# Nanobody replacements against a Corynebacterium DUF4333 protein

Target, a DUF4333 domain-containing protein from Corynebacterium: MSVSRTSAAVGVFALALFVGGCSTSADLGGTYTKVESAGEESLTSTLTIDGGDCTLHHVAEPENVEADEACTVDGDNLIFTADSAETRLPVTQTDEGDLRIGLGDGELYQKSH

Starting nanobody: EVQLLESGGGEVQPGGSLRLSCAASGFTLSFYNMSWYRQAPGKQREWVSVITRQGIIDYAESVKGRFTISRDNAKNTLYLQMSSLRAEDTAVYYCAKFLLIFFSKGESDVDYWGQGTLVTVKP

The predicted pose of the binder on its target:
């Protein structure tokens, strides 16, 4: 079962190679929001997932500070790259379609419509 | 009016311990990445440790295993427990608040600095 060199023309019914692999997990596409509040301050984090790409947008009030980070979806992890390092955060979908993201039980991001 | 007020510095013998505190006001400490830095006389300020908003912790290699960063969100206070202190740990220690979600060991994302607290390890 060699697979590396494809006699391109002929190994075509190596469709066994295409046994459906790991198909995908649940469809995570959408927009998800988490709001944290402490007194007059709040931090709103909005995650948008489209295909294998995502963006996490943060807004802190009242300081009016905003930041974005790009990410990708790799199985059940979100992958962020910053300062030449990679951070992998686990992601789990709840029965309601929300997401829990991060170590431990994760932080809840509620799906928007 | 953001403020960061460090305390707990002082003189200690080699091998001793100190606990530094950084009381934060004007912002919610747990929303931001927070760090300790230090500056020895005649030297550049250097990064010591970070605790991220999510609670992920890292240390400079020179202090790893001897220093422990922590925070108490109910008191809005950052801590640095220092043990096995050496003469080369003598420095003014600063806490630093970063811009939202960013962190740099080289200070480029620091938003506010404390005024510092002096730690002196006697020879």
């Amino acid at each position: 079962m060699s697979v590396s060199r494809t006699s391109a023309a002929v190994g075509v019914f190596a469709l066994a190679l295409f046994v459906g692999g790991c198909s995908t997990s649940a469809d995570l596409g959408g927009t998800y929001t988490k709001v944290e509040s402490a007194g007059e301050e709040s931090l709103t984090s909005t995650l948008t997932i489209d295909g294998g790409d995502c963006t996490l947008h943060h807004v802190a009030e009242p300081e009016n500070v905003e930041a974005d980070e790009a990410c990708t979806v790799d199985g059940d992890n979100l992958i962020f790259t910053a300062d030449s390092a990679e951070t992998r955060l686990p992601v789990t979908q709840t029965d309601e379609g929300d997401l829990r993201i991060g170590l431990g039980d994760g932080e809840l991001y509620q799906k928007s419509h | 009016e953001v403020q960061l007020l460090e305390s707990g510095g002082g003189e200690v013998q080699p091998g001793g311990s100190l606990r530094l505190s950084c009381a934060a006001s004007g912002f919610t400490l747990s929303f931001y990445n927070m760090s300790w830095y230090r500056q020895a006389p005649g030297k550049q300020r250097e990064w010591v440790s970070v605790i991220t908003r999510q609670g992920i912790i890292d240390y400079a290699e020179s202090v790893k295993g001897r220093f422990t960063i922590s925070r108490d969100n109910a008191k809005n206070t950052l801590y640095l427990q220092m043990s096995s202190l050496r003469a080369e740990d003598t420095a003014v220690y600063y806490c630093a608040k970063f811009l939202l979600i960013f962190f740099s060991k080289g200070e480029s994302d620091v938003d506010y600095w404390g005024q510092g607290t002096l730690v002196t390890v006697k020879p």

The site is an acidic surface built mostly from strands. Initially, binder T28 and F31 in CDR1 sit by target A38 and E41, and binder R53 in CDR2 forms salt bridges with target E36 and E107. In CDR3, binder L100 rests on target L43, H58, A60 and V65, and binder I101 meets target E69.

Numbering is sequential along each chain, not an antibody scheme. All structures and outcomes are predictions, with no affinity measurements behind them. Each variant is made from and compared with the current lead, initially the starting nanobody.

## F31K, I56S, F98D and L100R

What happens when these hydrophobic binder residues become polar or charged?

Result: The variant is computed to be strongly unfavorable. No reliable pose emerges. Binder I56 and F98 have no steady contacts to lose, whereas F31 and L100 both lie against the target, but no single replacement can be blamed.

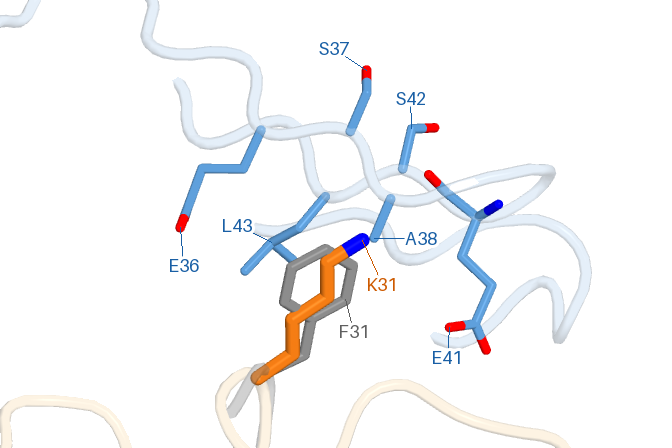
F31K overlaid on the earlier pose near target E36, E41 and L43, with the old side chain gray, the new one orange and target residues blue. Each close-up shows one of several predicted models, with close polar atoms joined by dashes; the text goes by what most predictions agree on, which may be fewer bonds.

## F31H

Can histidine stand in for the CDR1 phenylalanine?

Result: F31H alone is computed to be strongly unfavorable. Phenylalanine covers target E36, S37, A38, E41, S42 and L43, while histidine leaves the pose uncertain. This patch probably prefers a less polar side chain.

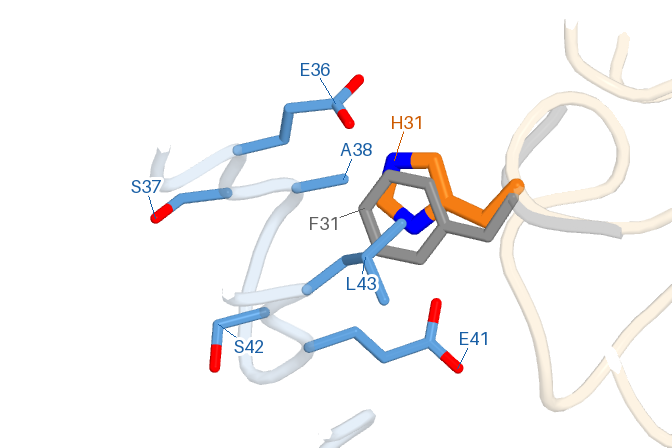
F31H overlaid on the earlier pose, beside target E36, A38, E41 and L43.

## T28S, Y32E, F102Y and F103S

How does the binder respond to more polar CDR1 and CDR3 loops?

Result: Together these are computed to be highly unfavorable. The binder can no longer be placed reliably. Its F102 and F103 lack steady contacts beforehand, so the cause may lie with binder T28, which hydrogen-bonds to target E41, or with adding an acid near target E63 through Y32E.

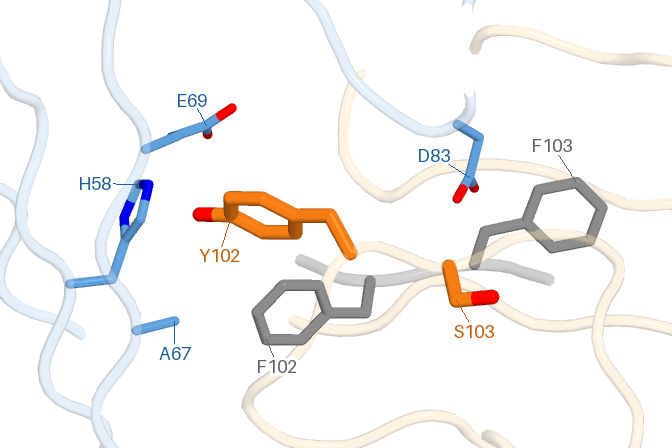
F102Y and F103S overlaid on the earlier pose, with target H58, A67, E69 and D83.

## L100R

What does arginine do by itself at this CDR3 position?

Result: L100R is computed to be favorable and gives the new current lead. The pose shifts. Arginine leaves leucine's largely hydrophobic patch to lie against target E69 and hydrogen-bond to the target D68 backbone. Binder Y32 now covers target L43, and binder L99 meets target H58. The gain may therefore reflect the whole rearrangement.

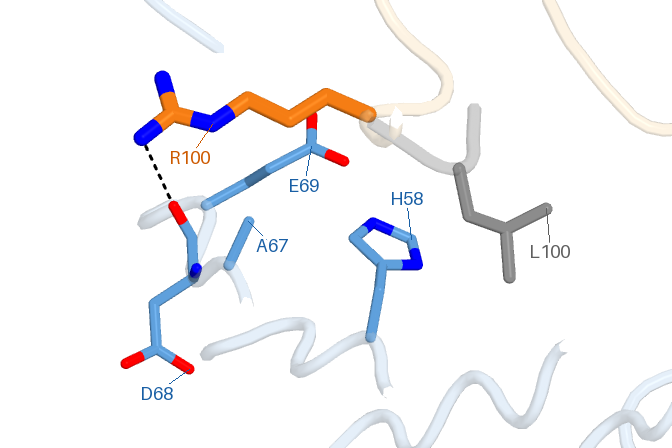
L100R near target H58, D68 and E69, with the old binder overlaid on the new pose.

## I101L and F102I

Does reshaping these hydrophobic CDR3 residues matter?

Result: The pair is computed to be favorable and is carried forward. Binder L101 keeps the contacts with target L56, L89 and E69 and adds a backbone hydrogen bond to target H58. Binder I102 retains target F80 and T87, loses A82 and gains a backbone bond to E69. The new shapes plausibly seat the loop better against the strands.

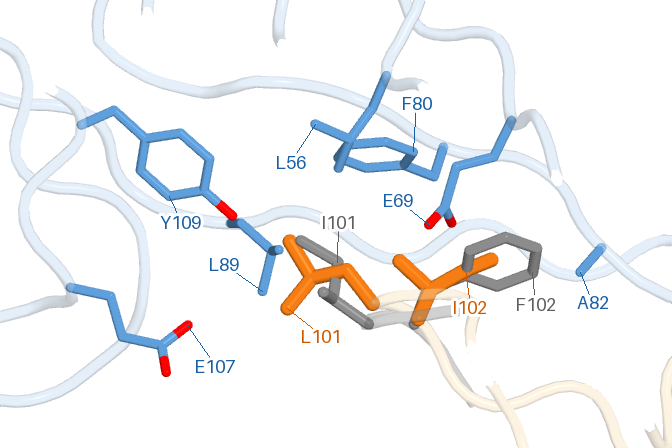
I101L and F102I among target L56, E69, F80 and L89.

## F31L

What follows when leucine takes the place of this CDR1 ring?

Result: F31L is computed to be unfavorable. Leucine still meets target E36, A38 and E41 but misses S37. Binder R53 also trades target E107 and Y109 for E36, so the cost may extend beyond the smaller side chain.

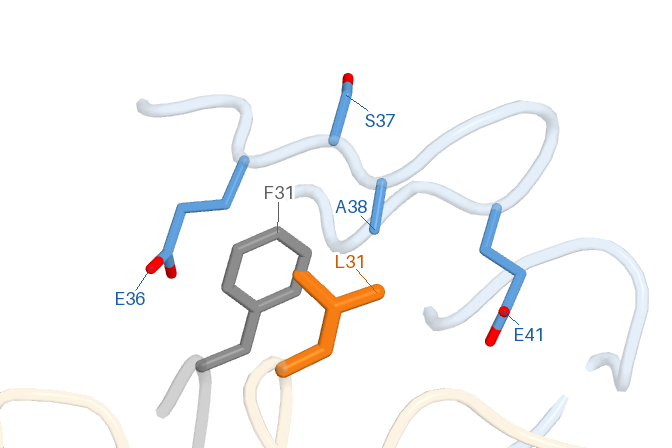
F31L beside target E36, S37, A38 and E41.

## T28N and S104Y

How do larger side chains fare at these small hydroxyl positions?

Result: This variant is computed to be strongly unfavorable. In CDR1, N28 keeps the backbone hydrogen bond to target E41 but loses threonine's side-chain bond. In CDR3, Y104 rests on target A82 and gives up serine's bond to target D83. Either loss could contribute.

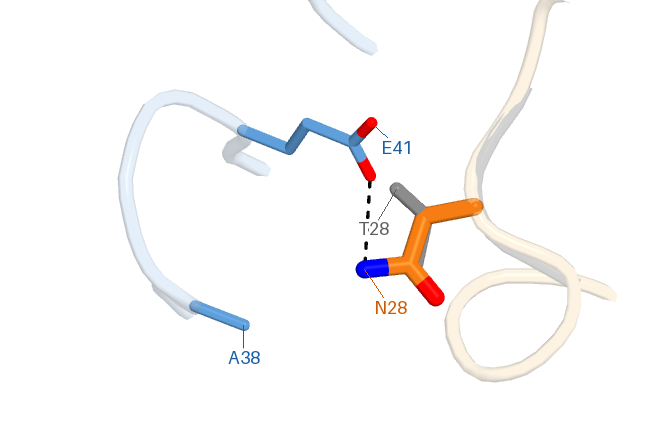
T28N by target A38 and E41, with the old binder overlaid on the new pose.

## G106D

What is the effect of aspartate in place of this CDR3 glycine?

Result: The replacement is computed to be neutral, so the current lead stands. Glycine's backbone hydrogen bond to target D83 gives way to a glancing contact. Binder K105 settles against that same residue, perhaps compensating.

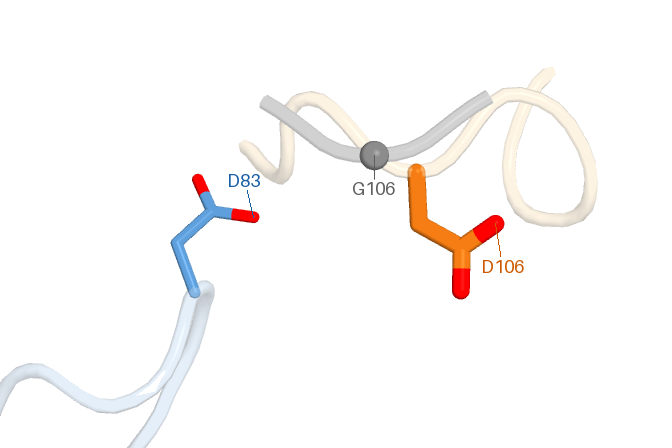
G106D next to target D83.

## G26T, L101P, F103Y and D111E

How does a CDR3 proline fare alongside changes at the rim?

Result: The set is computed to be highly unfavorable. Binder P101 loses the backbone hydrogen bonds to target H58 and E69 and the contact with target L89. Proline has no backbone NH to donate, making it the likeliest cause, since the other replaced residues only graze the target.

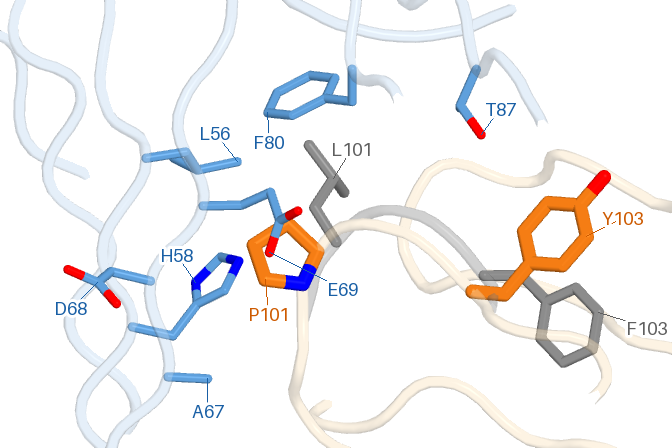
L101P and F103Y with target L56, H58, E69, F80 and T87.

## D58N, L99I and F103P

What about proline further along CDR3, with conservative replacements elsewhere?

Result: These are computed to be neutral and are not kept. Binder I99 retains target H58, V65, E66 and A67 but loses A60. Binder position 58 stays clear of the target and 103 only brushes it, which may explain their tolerance.

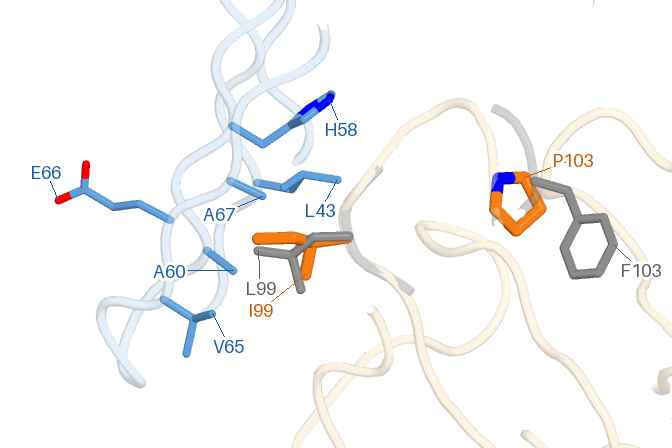
L99I and F103P with target H58, A60, V65 and A67.

## F31M, R53K and L99V

Do chemically similar side chains across the CDRs make a difference?

Result: The net effect is computed to be neutral, leaving the current lead in place. Binder M31 keeps target E36 and E41 but loses S37 and A38, and binder V99 loses target E66. Binder K53 pairs with target E36 instead of E107, near the like-charged target K34. Gains and losses may cancel.

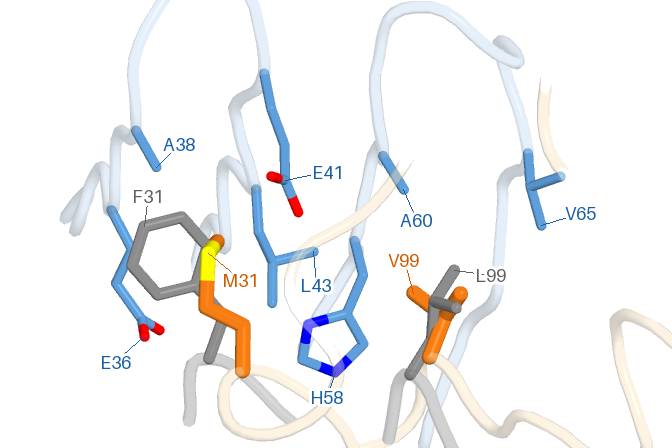
L99V and F31M with target E36, E41, H58 and V65.

## F31L, R100P, L101S and I102F

What comes of rebuilding the middle of CDR3 together with F31L?

Result: The combination is computed to be strongly unfavorable. The pose shifts, and binder F102 takes over target L56 and L89 from position 101, where serine meets only target E69. Binder P100 moves onto target L43, H58 and V65. Losing the adjacent hydrophobic side chains at 101 and 102 as a pair may be costly.

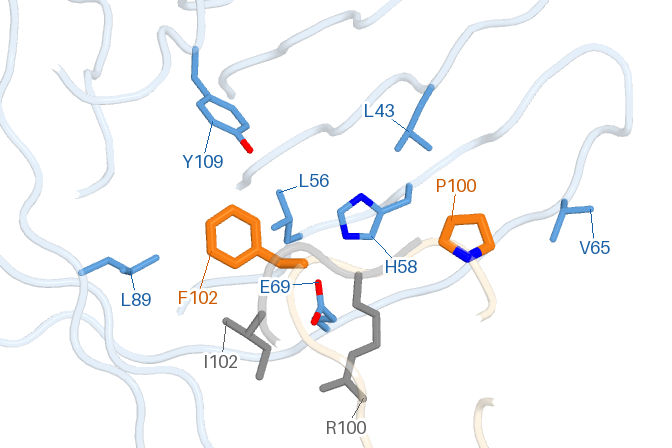
I102F and R100P among target L43, L56, H58, V65 and L89.

## R100E and L101Y

How does CDR3 fare with a reversed charge and a larger ring?

Result: This pair is computed to be unfavorable. Binder Y101 gains hydrogen bonds to target E107 and Y109 but loses the backbone bond to target H58. Binder E100 puts an acid against target E69, and repulsion may outweigh the added contacts.

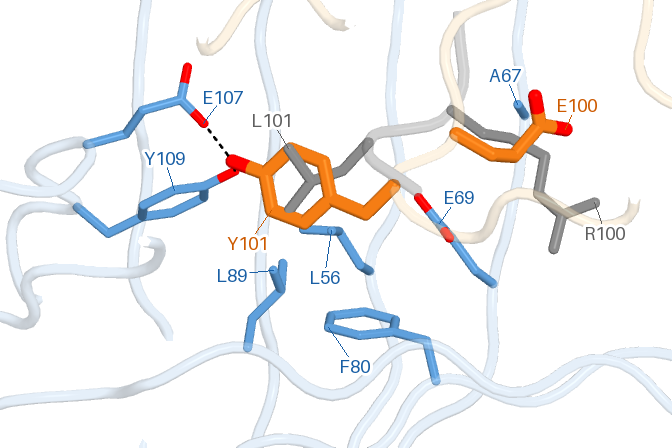
L101Y and R100E with target L56, E69, E107 and Y109.

## F31L, R53K, F98D and G106D

What do these previously tried replacements do together?

Result: They are computed to be favorable, and all enter the current lead. Binder L31 touches only target E41, binder K53 forms a salt bridge with target E36, and binder D98 has no steady contact. Binder D106 grazes target D83, which binder K105 now contacts. Because F31L alone is unfavorable and G106D neutral, context seems important, but the contacts do not clearly explain the gain.

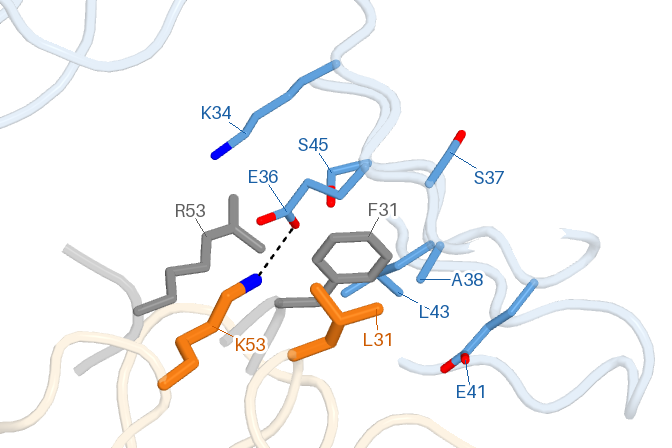
F31L and R53K near target K34, E36, A38 and E41.

## L31Y, R100H and D111I

What if an aromatic ring returns to CDR1 while CDR3 sheds charges?

Result: The variant is computed to be unfavorable. Binder Y31 adds contacts with target E36 and S37. However, binder H100 lacks the salt bridge that arginine now makes with target E69, and binder I111 only skims target V65. These losses may dominate.

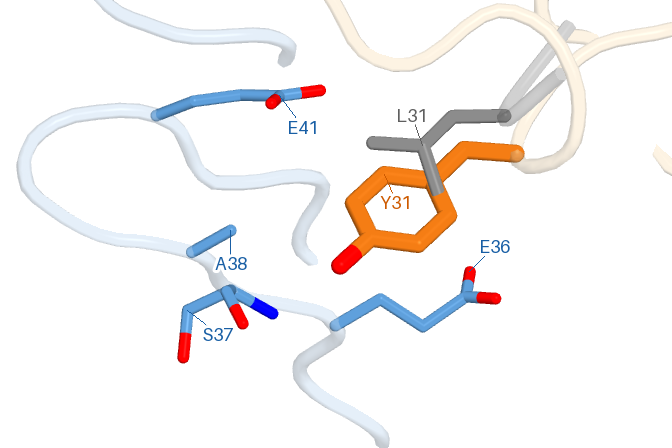
L31Y beside target E36, S37, A38 and E41.

## L99I, F103P and D111E

How do L99I and F103P behave with a longer acid at the base of CDR3?

Result: This set is computed to be favorable and is carried forward. Binder I99 trades target L43 for E66, binder P103 remains peripheral, and binder E111 stays on target V65. Binder L101 gains contact with target F80 and a backbone bond to target H58, suggesting a better-seated loop. No single replacement can take the credit.

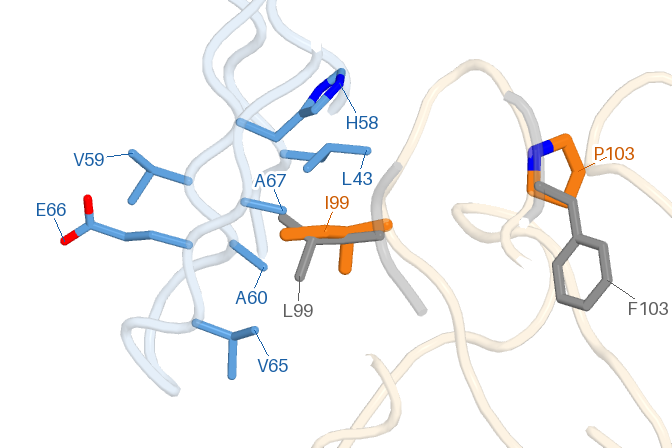
L99I and F103P with target L43, H58, V65, E66 and A67.

## T28S and K105D

What follows from removing a CDR1 methyl group and reversing a CDR3 charge?

Result: The outcome is computed to be strongly unfavorable. Binder S28 loses threonine's hydrogen bonds to target E41 and scarcely reaches target A38. Binder D105 keeps its backbone bond to target D83 but brings like charges together. Both changes plausibly hurt.

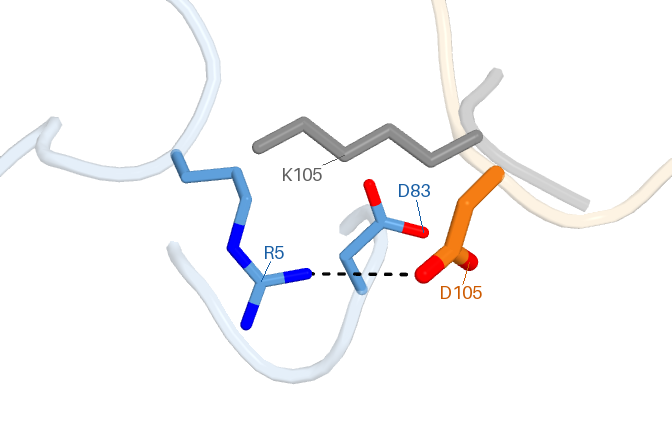
K105D with target R5 and D83.

## K53D, I102F and D106E

How does an acidic CDR2 residue fare with bulkier CDR3 side chains?

Result: Together they are computed to be highly unfavorable. Binder D53 pairs with target K34 instead of E36, binder F102 adds target L89, and binder E106 has no steady contact. The contacts alone explain little, though an acid at 53 may suit the acidic surroundings poorly.

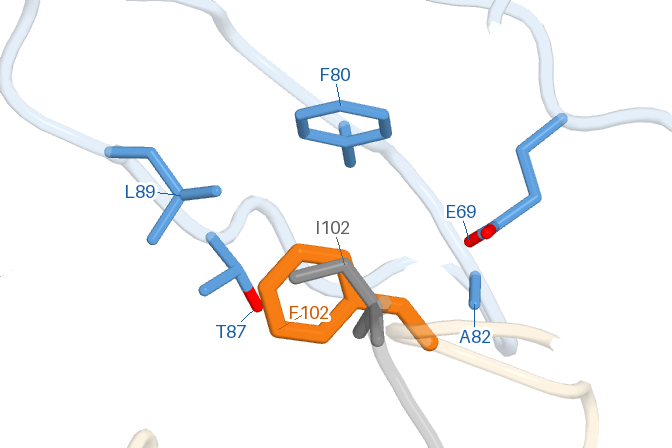
I102F among target E69, F80, T87 and L89.

## K53Y, L101V and D106E

What do tyrosine in CDR2 and valine in CDR3 bring alongside D106E?

Result: This variant is computed to be strongly unfavorable. Binder Y53 rests on target E107, and the salt bridge to target E36 disappears. The shorter binder V101 loses target F80, L89 and the backbone bond to H58, while binder E106 approaches the like-charged target D83. Each could contribute.

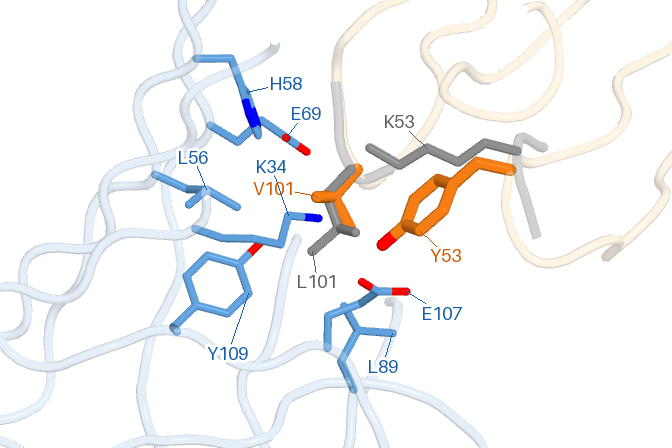
L101V and K53Y with target K34, L56, H58, L89 and E107.

## The final design

The best design comes from the L99I, F103P and D111E variant and also carries F31L, R53K, F98D, L100R, I101L, F102I and G106D. It is computed to be far more favorable than the start, with a confidently predicted interface.

Final nanobody: EVQLLESGGGEVQPGGSLRLSCAASGFTLSLYNMSWYRQAPGKQREWVSVITKQGIIDYAESVKGRFTISRDNAKNTLYLQMSSLRAEDTAVYYCAKDIRLIPSKDESDVEYWGQGTLVTVKP

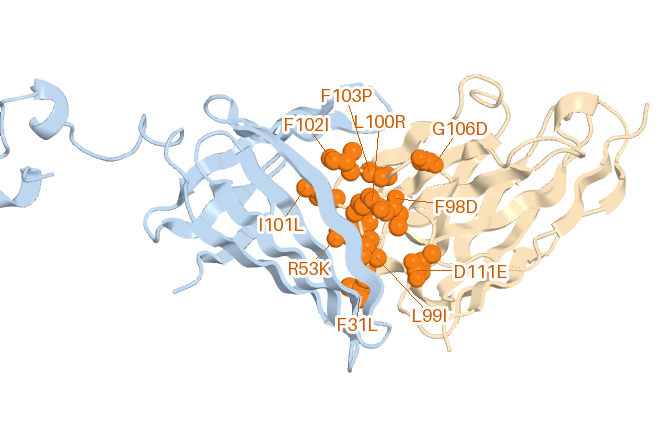
The final complex, with the target pale blue, the binder pale orange and side chains that differ from the start as orange spheres.

## What this target wants from a binder

The predictions favor a CDR3 whose backbone hydrogen-bonds to target H58 and E69, with binder L101 and I102 covering the hydrophobic patch around target L56, F80 and L89. They also favor an aliphatic residue at binder 99, and positive side chains at binder 53, 100 and 105 facing target E36, E69 and D83, respectively.

In CDR1, they favor threonine at 28 bonded to target E41, tyrosine at 32 over target L43, and a hydrophobic residue at 31, where leucine succeeds only in combination.

The predictions argue against histidine at binder 31. With less certainty, because the replacements come in groups, they also discourage replacing T28, putting acids at binder 53, 100 or 105, and exchanging L101 for proline, serine, valine or tyrosine.